# Nanobody substitutions against a DUF6894 domain

The target's only phenylalanine lay on a strand, beside a helical face that mixed hydrophobic and charged side chains. This was the site modelled on a DUF6894 domain-containing protein from Nitrobacteraceae. All structures and outcomes here came from computation, and no affinity was measured.

Target: MPRYYFDLIDGKTVPDVAGQLLRDTGVAIRVADKLARDIYKIRPELRDKDYAISVRDEAGDEVHRADVAASDAMHERD

Starting nanobody: QVQLQESGGGLVQAGGSLRLSCAASGSFEGLTSWTWYRQAPGKQREWVATMDFFGGTKYASSVEGRFTLSRDNAKNTVYLQMNSLKPEDTAVYYCNLDTDDDEYWGQGTQVTVSS

Predicted complex (target, then binder):
């Protein structure tokens, strides 16, 4: 079961040291999008900044990025 | 699949402290956030506090400065430290665990604050 890391980024990184074991990248994408939506909902002071959730795989490669500022418009279809 | 068990509630005098625990058991995937809610008799359920995945916290204004969220990821457990308790904090406190496509609720733990 692959491990994915969810970093909070705004020019500097708040790293996810432990990560999560997730079945595949599709689940990791859904997690990242929900983390961004959670921040958008509960931390409105961050909505006008460049915060994003960066998803890294075990090789250290970024496989997805979810922008906090865009989360409201993007998730109405989900 | 996933079960949440709250504990730590009880009877306490105003000004006192309690620490609530919410332990998750079972296997879960895609964890995103933890939230505490409370419900007093005859009232609607009220949001109390949320901890996001990164440990960022937000509190309802009625509890900010008195309540503190923390967690132990190794134990899949979240805690709500409640200080300077007031009679208006009396309620059943519910833990909520959110994931990428579902959410889970505990059974609730009663907190009673006497004046």
């Amino acid at each position: 079961m692959p491990r994915y890391y969810f970093d909070l980024i705004d020019g500097k990184t708040v790293p996810d040291v432990a990560g999560q074991l997730l079945r595949d990248t599709g689940v990791a994408i859904r997690v990242a999008d929900k983390l961004a939506r959670d921040i958008y909902k509960i931390r409105p002071e961050l909505r006008d900044k460049d915060y994003a959730i960066s998803v890294r795989d075990e090789a250290g490669d970024e496989v997805h990025r979810a922008d906090v500022a865009a989360s409201d418009a993007m998730h109405e279809r989900d | 699949q996933v079960q949440l068990q709250e504990s730590g509630g009880g009877l306490v005098q105003a000004g006192g402290s309690l620490r609530l625990s919410c332990a998750a058991s079972g296997s879960f995937e895609g964890l995103t956030s933890w939230t505490w809610y409370r419900q007093a008799p005859g009232k609607q359920r009220e949001w109390v506090a949320t901890m996001d995945f990164f440990g960022g916290t937000k509190y309802a204004s009625s509890v900010e400065g008195r309540f503190t969220l923390s967690r132990d990821n190794a134990k899949n457990t979240v805690y709500l430290q409640m200080n300077s308790l007031k009679p208006e904090d009396t309620a059943v406190y519910y833990c909520n665990l959110d994931t990428d496509d579902d959410e889970y609720w505990g059974q609730g733990t009663q907190v009673t604050v006497s004046s």

Numbering ran sequentially along each chain, without an antibody scheme. Every substitution was made in the nanobody and compared with the baseline, the best design at that point.

## 1. Ser33 to Asp, Gly56 to Asp

Under these substitutions, predicted affinity fell sharply. Ser33 in CDR1 had grazed the target's Asp38, and Gly56 in CDR2 its Arg43. No reliable pose emerged, so repulsion between the new Asp33 and the target's Asp38 remained only a possibility.

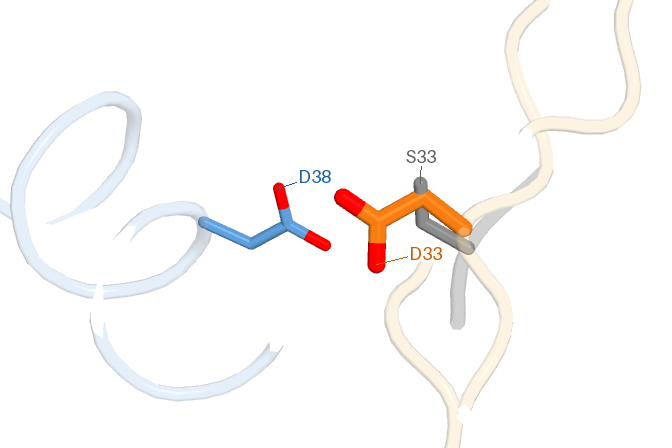
Ser33 to Asp near target Asp38, overlaid on the earlier pose, with the old side chain gray, the new orange and the target blue. These views use one predicted model apiece and draw its polar contacts as dashes; only those that persist from model to model count as bonds in the text.

## 2. Thr57 to Gln, Asp101 to Ser

This pair was probably indistinguishable from the baseline in predicted binding. Position 57 in CDR2 traded a glancing contact with target Arg43 for one with Ile42, while position 101 in CDR3 lost its light touch on Arg30. Both seemed peripheral, and neither substitution was kept.

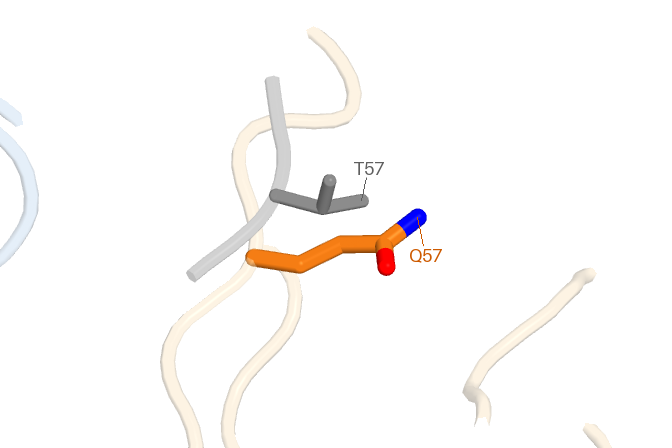
Thr57 to Gln, with no target residue near enough to draw.

## 3. Phe54 to Lys, Asp100 to Glu

The variant was expected to bind far more weakly. Phe54 in CDR2 had nestled against target Phe6, Asp7, Leu8, Leu35, Ile39 and Ile53, and Asp100 had formed a salt bridge with Arg30. The pose became uncertain. Burying lysine's charge in that largely hydrophobic pocket seemed the likelier cost.

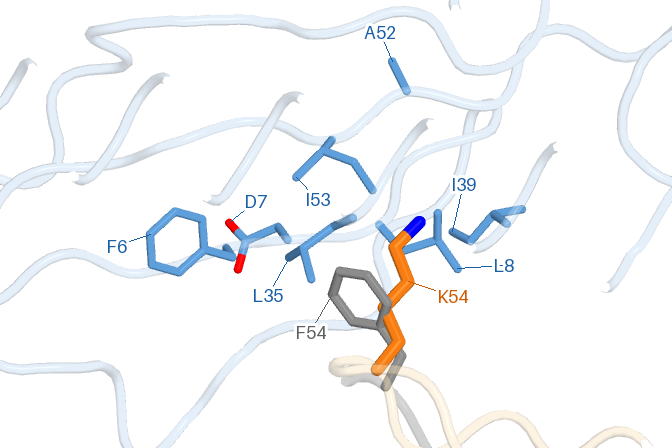
Phe54 to Lys, overlaid on the earlier pose, among target Phe6, Leu8, Leu35, Ile39 and Ile53.

## 4. Gly30 to Asn

With this substitution alone, computed affinity dropped steeply. The Gly30 backbone in CDR1 had hydrogen-bonded to target Gln20, and the variant could not be placed with confidence. The loop may have needed glycine's small size or unusual backbone freedom.

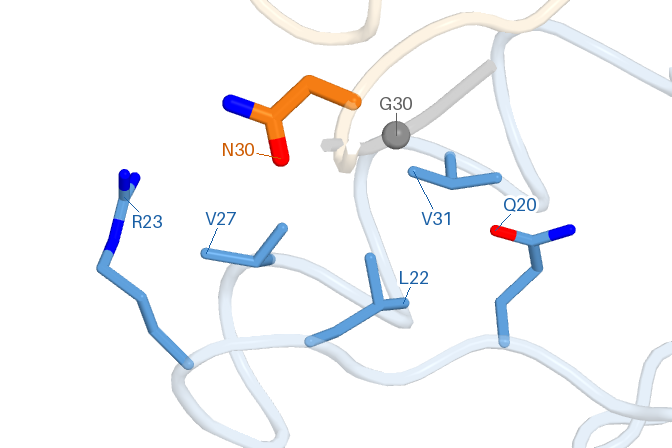
Gly30 to Asn near target Gln20, Leu22 and Val31.

## 5. Phe54 to Ile, Thr99 to Ile

The prediction flagged this design as probably looser than the baseline. Thr99 in CDR3 had only brushed target Lys34, whereas Phe54 had filled the pocket. No dependable pose resulted. Isoleucine, though hydrophobic, perhaps lacked the ring's reach.

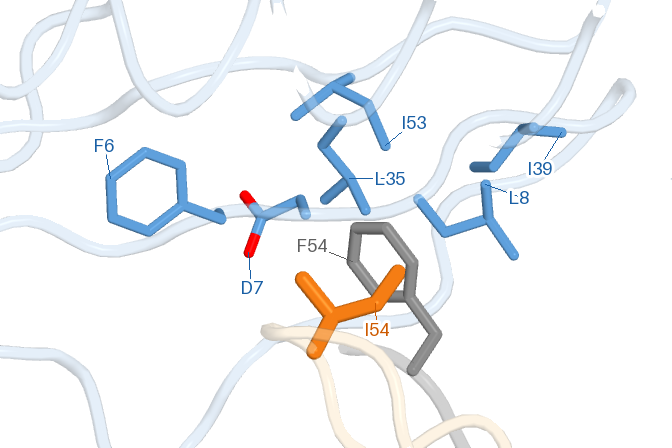
Phe54 to Ile among target Phe6, Leu8, Leu35, Ile39 and Ile53.

## 6. Phe53 to Asp, Thr99 to Asp

Weaker binding was expected of this variant. Phe53 in CDR2 had rested against target Phe6, Asp16, Gln20 and Leu35. The new pose was unresolved, but aspartate would plausibly have removed nonpolar packing and brought a like charge toward Asp16.

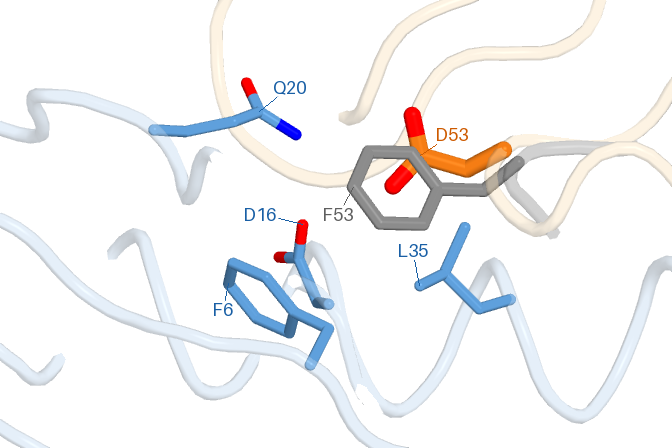
Phe53 to Asp, overlaid on the earlier pose, near target Phe6, Asp16, Gln20 and Leu35.

## 7. Phe53 to Thr, Gly56 to Lys

Under this pair, modelled affinity went down heavily, and no convincing pose remained. Threonine offered less surface to the target's Leu35, and lysine put a positive charge near its Arg43. Either could have been responsible.

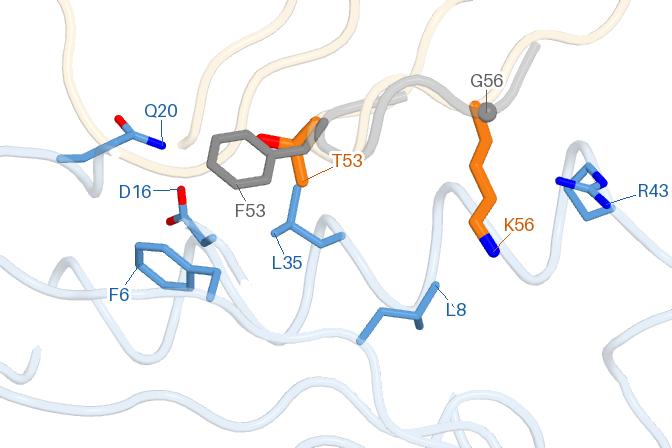
Phe53 to Thr and Gly56 to Lys, overlaid on the earlier pose, near target Phe6, Leu35 and Arg43.

## 8. Ser33 to Ala, Phe53 to Ile

This design was probably level with the baseline in predicted affinity. Ala33 made no persistent contact, and the nanobody's Ile53 kept only the packing against target Leu35. That hydrophobic contact apparently sufficed without a ring. The baseline stayed unchanged.

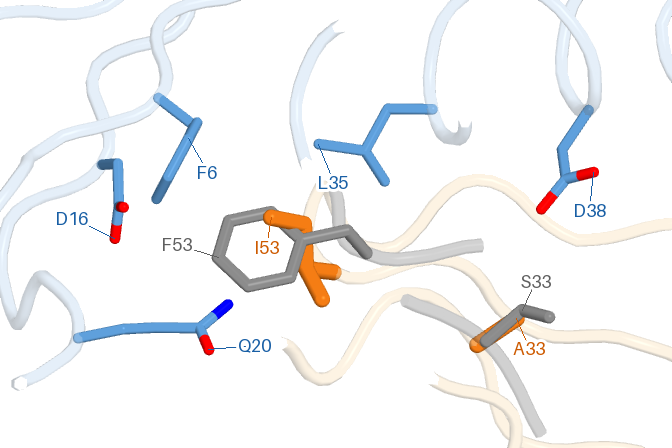
Phe53 to Ile and Ser33 to Ala near target Leu35 and Asp38.

## 9. Thr32 to Ile, Asp100 to Phe

The variant was expected to bind more strongly. Ile32 in CDR1 kept threonine's contacts with target Lys34 and Leu35 and also reached Asp38. Phe100 gave up the Arg30 salt bridge but lay across Val27, Arg30 and Val31. Elsewhere, the nanobody's Asp52 paired with target Arg43, while its Glu29 slipped off Val27 and its Phe54 off Leu35. Covering the helix with nonpolar side chains probably helped, though the shares could not be separated. Both substitutions entered the baseline.

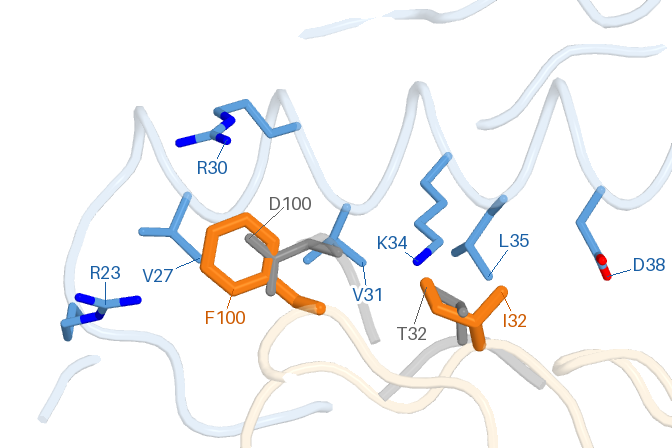
Asp100 to Phe and Thr32 to Ile against target Val27, Arg30, Val31, Lys34, Leu35 and Asp38.

## 10. Ile32 to Phe, Phe100 to Pro

Here predicted affinity fell a long way. Both old side chains had lain along the target helix, and the variant found no trustworthy pose. A ring at 32 may have crowded the helix, or proline may have distorted CDR3.

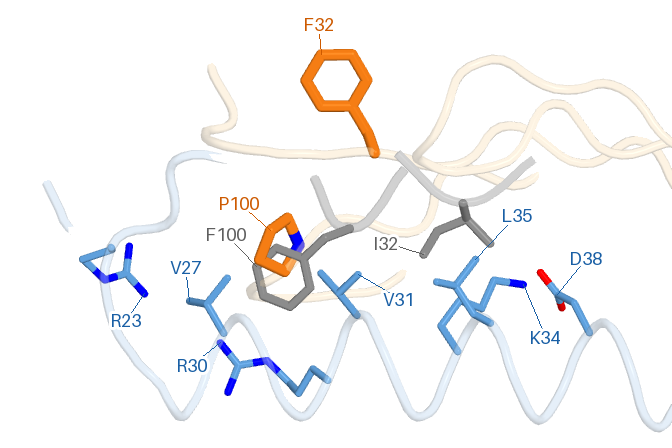
Phe100 to Pro and Ile32 to Phe near target Arg30, Val31, Lys34 and Leu35.

## 11. Ile32 to Tyr, Ser33 to Ile

This pair was flagged as probably much looser in the model. Its placement was unreliable, but both substitutions added bulk beside target Lys34, Leu35 and Asp38, where room was perhaps limited.

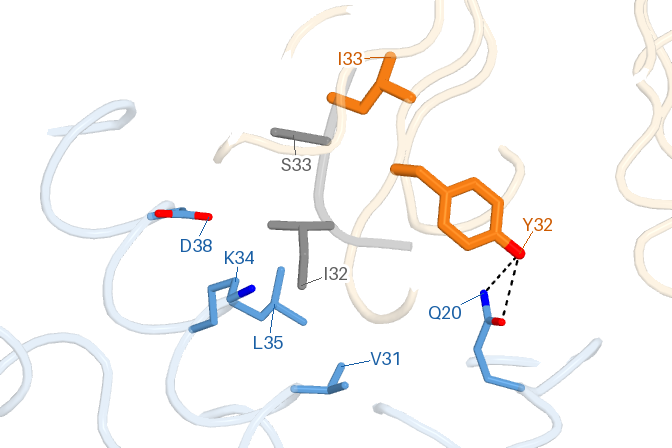
Ile32 to Tyr and Ser33 to Ile near target Lys34, Leu35 and Asp38.

## 12. Ile32 to Leu, Asp52 to Tyr

Far weaker binding was predicted, with no settled pose. Leucine moved the branch point at 32, and tyrosine in CDR2 removed the charge that had paired with target Arg43. The result could not be pinned on either.

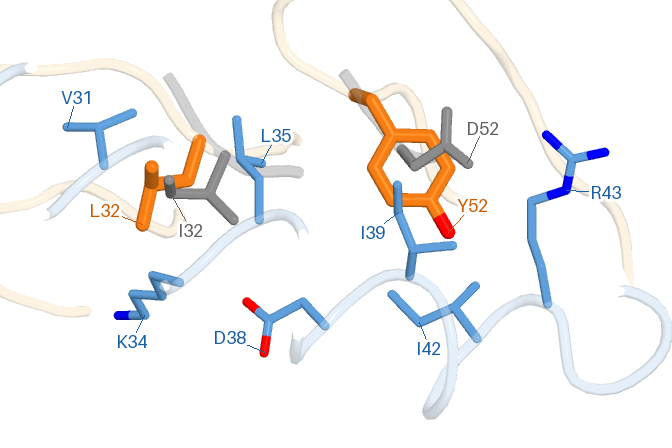
Ile32 to Leu and Asp52 to Tyr near target Leu35, Ile42 and Arg43.

## 13. Asp52 to Thr, Phe100 to Leu

Under these substitutions, computed affinity declined. Thr52 exchanged the salt bridge to target Arg43 for packing on Leu35, and Leu100 held Arg30 and Val31 but not Val27. Packing gained elsewhere did not compensate. Losing the charge at 52 was one plausible cause.

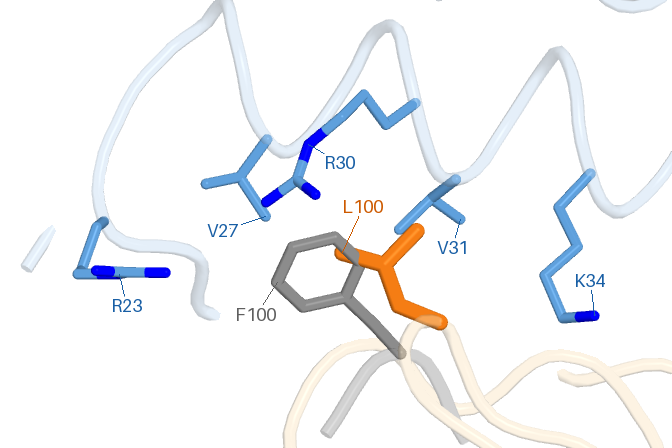
Phe100 to Leu near target Val27, Arg30 and Val31.

## 14. Phe53 to Tyr

The prediction marked this design as probably tighter than the baseline. Tyr53 kept the contacts with target Asp16, Gln20 and Leu35, regained Phe6 and hydrogen-bonded to Asp16. The neighbouring Phe54 recovered target Leu35 and let go of Asp7. The hydroxyl apparently suited the pocket's polar rim, and Tyr53 was carried forward.

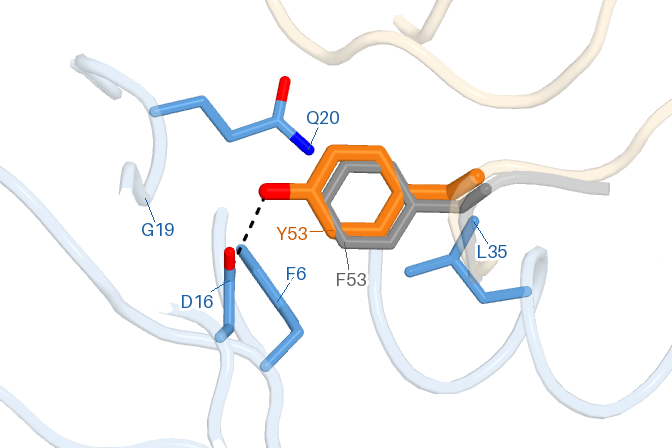
Phe53 to Tyr among target Phe6, Asp16, Gln20 and Leu35.

## 15. Asp52 to Tyr, Thr99 to Gln

The variant was expected to bind much more weakly. Asp52 had only skimmed target Ile39 and Arg43 in this baseline, and Tyr52 leaned on Ile42 instead. Gln99 lost touch with Lys34. Farther away, the nanobody's Glu29 lost its packing and backbone hydrogen bond with target Arg23, suggesting that the binder had shifted.

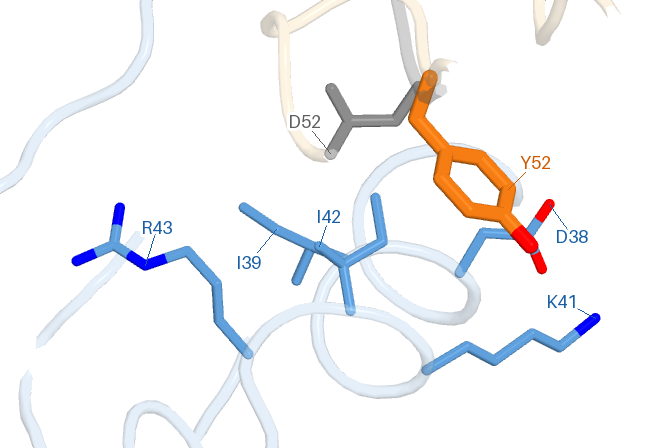
Asp52 to Tyr near target Ile39, Ile42 and Arg43.

## 16. Gly30 to Ser, Phe100 to Tyr

With this pair, predicted affinity dropped sharply. Ser30 kept glycine's faint contacts, and Tyr100 even added a hydrogen bond to target Arg30, although the nanobody's Glu29 stopped packing against Arg23. These contacts explained little. Given design 4, replacing glycine was the stronger suspect.

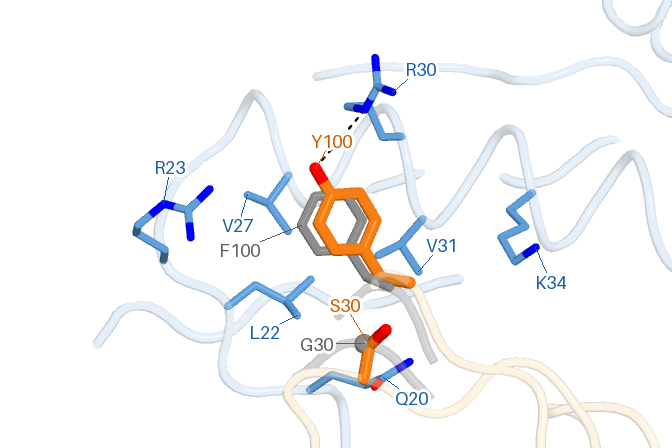
Phe100 to Tyr and Gly30 to Ser near target Gln20, Arg23, Arg30 and Val31.

## 17. Ile32 to Gln, Ser33 to Phe

The model flagged this design as probably far looser and gave no credible pose. Glutamine made the contact with target Lys34 and Leu35 more polar, while phenylalanine may have been too large beside Asp38.

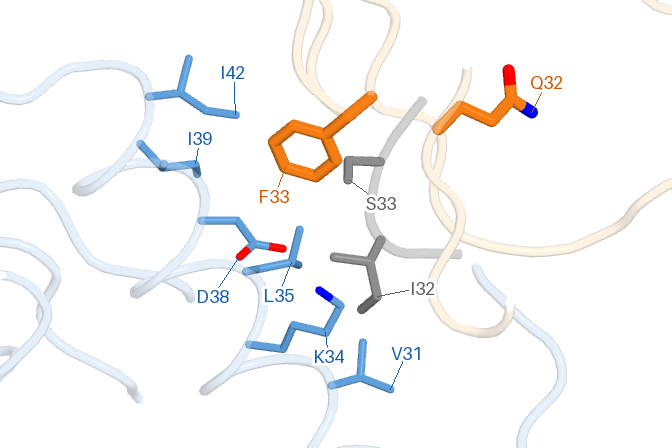
Ser33 to Phe and Ile32 to Gln near target Lys34, Leu35 and Asp38.

## 18. Leu31 to Phe, Gly56 to Ala

Stronger binding was expected of this variant. Phe31 in CDR1 retained the backbone hydrogen bond to target Gln20, Ala56 still grazed Arg43, and the nanobody's Asp52 settled against Ile42. So little change left the gain largely unexplained, though steadier loops were possible. Both substitutions joined the baseline.

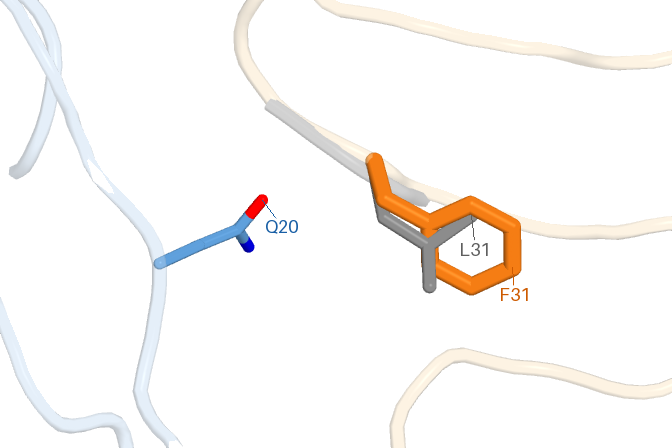
Leu31 to Phe beside target Gln20.

## 19. Thr57 to Gln, Phe100 to Val

Under these substitutions, predicted affinity went up. Gln57 made no lasting contact, and Val100 kept target Arg30 and Val31 while releasing Val27. The nanobody's Thr99 gained a backbone hydrogen bond to Lys34, and its Asp101 a salt bridge to Arg30. Compact valine may have let CDR3 sit closer, though it was never tested alone. Both substitutions were kept.

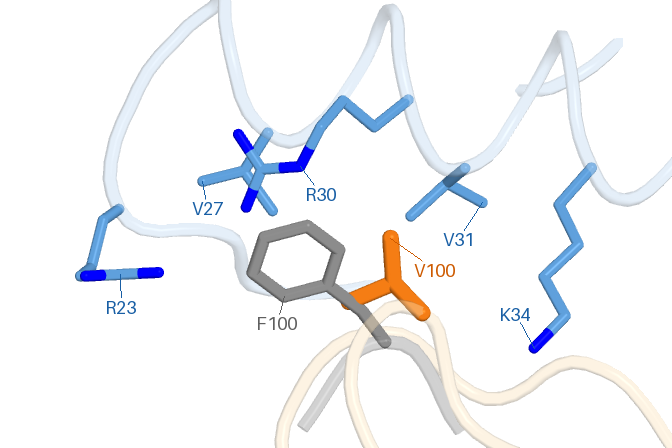
Phe100 to Val near target Arg30, Val31 and Lys34.

## What the target favored

Design 19 was the best overall, with a confidently modelled interface and far stronger predicted binding than the start. It carried Phe31, Ile32, Tyr53, Ala56, Gln57 and Val100.

Final nanobody: QVQLQESGGGLVQAGGSLRLSCAASGSFEGFISWTWYRQAPGKQREWVATMDYFGAQKYASSVEGRFTLSRDNAKNTVYLQMNSLKPEDTAVYYCNLDTVDDEYWGQGTQVTVSS

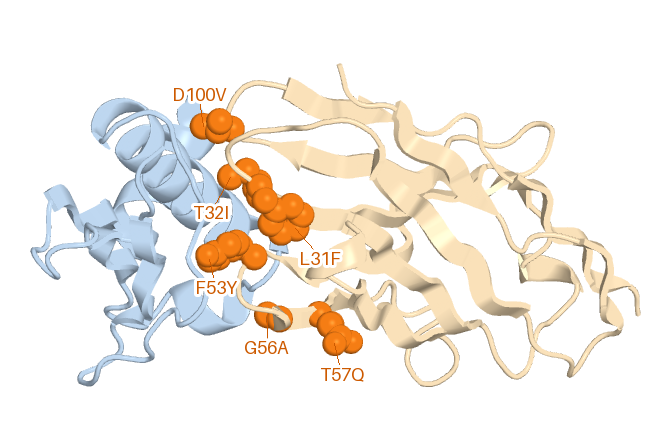
The final complex, with the target pale blue, the nanobody pale orange and side chains differing from the start as orange spheres.

The predictions favored a hydrophobic centre: Phe54 in the pocket lined by target Phe6, Leu8, Leu35, Ile39 and Ile53, with Tyr53 beside it bonding to Asp16. Along the helix, they favored the β-branched Ile32 and Val100 against target Val31 and its neighbours.

Salt bridges ringed this centre, joining nanobody Glu29 to target Arg23, Lys58 to Glu45, Asp98 to Lys34, and Asp101 to Arg23 and Arg30. Backbone hydrogen bonds from positions 31 and 99 held target Gln20 and Lys34.

The predictions argued most directly against replacing Gly30. On evidence from paired substitutions, they also disfavored losing Phe54 or Asp52, small polar residues at 53, rings at 32, bulk at 33, and charge at 33 or 56.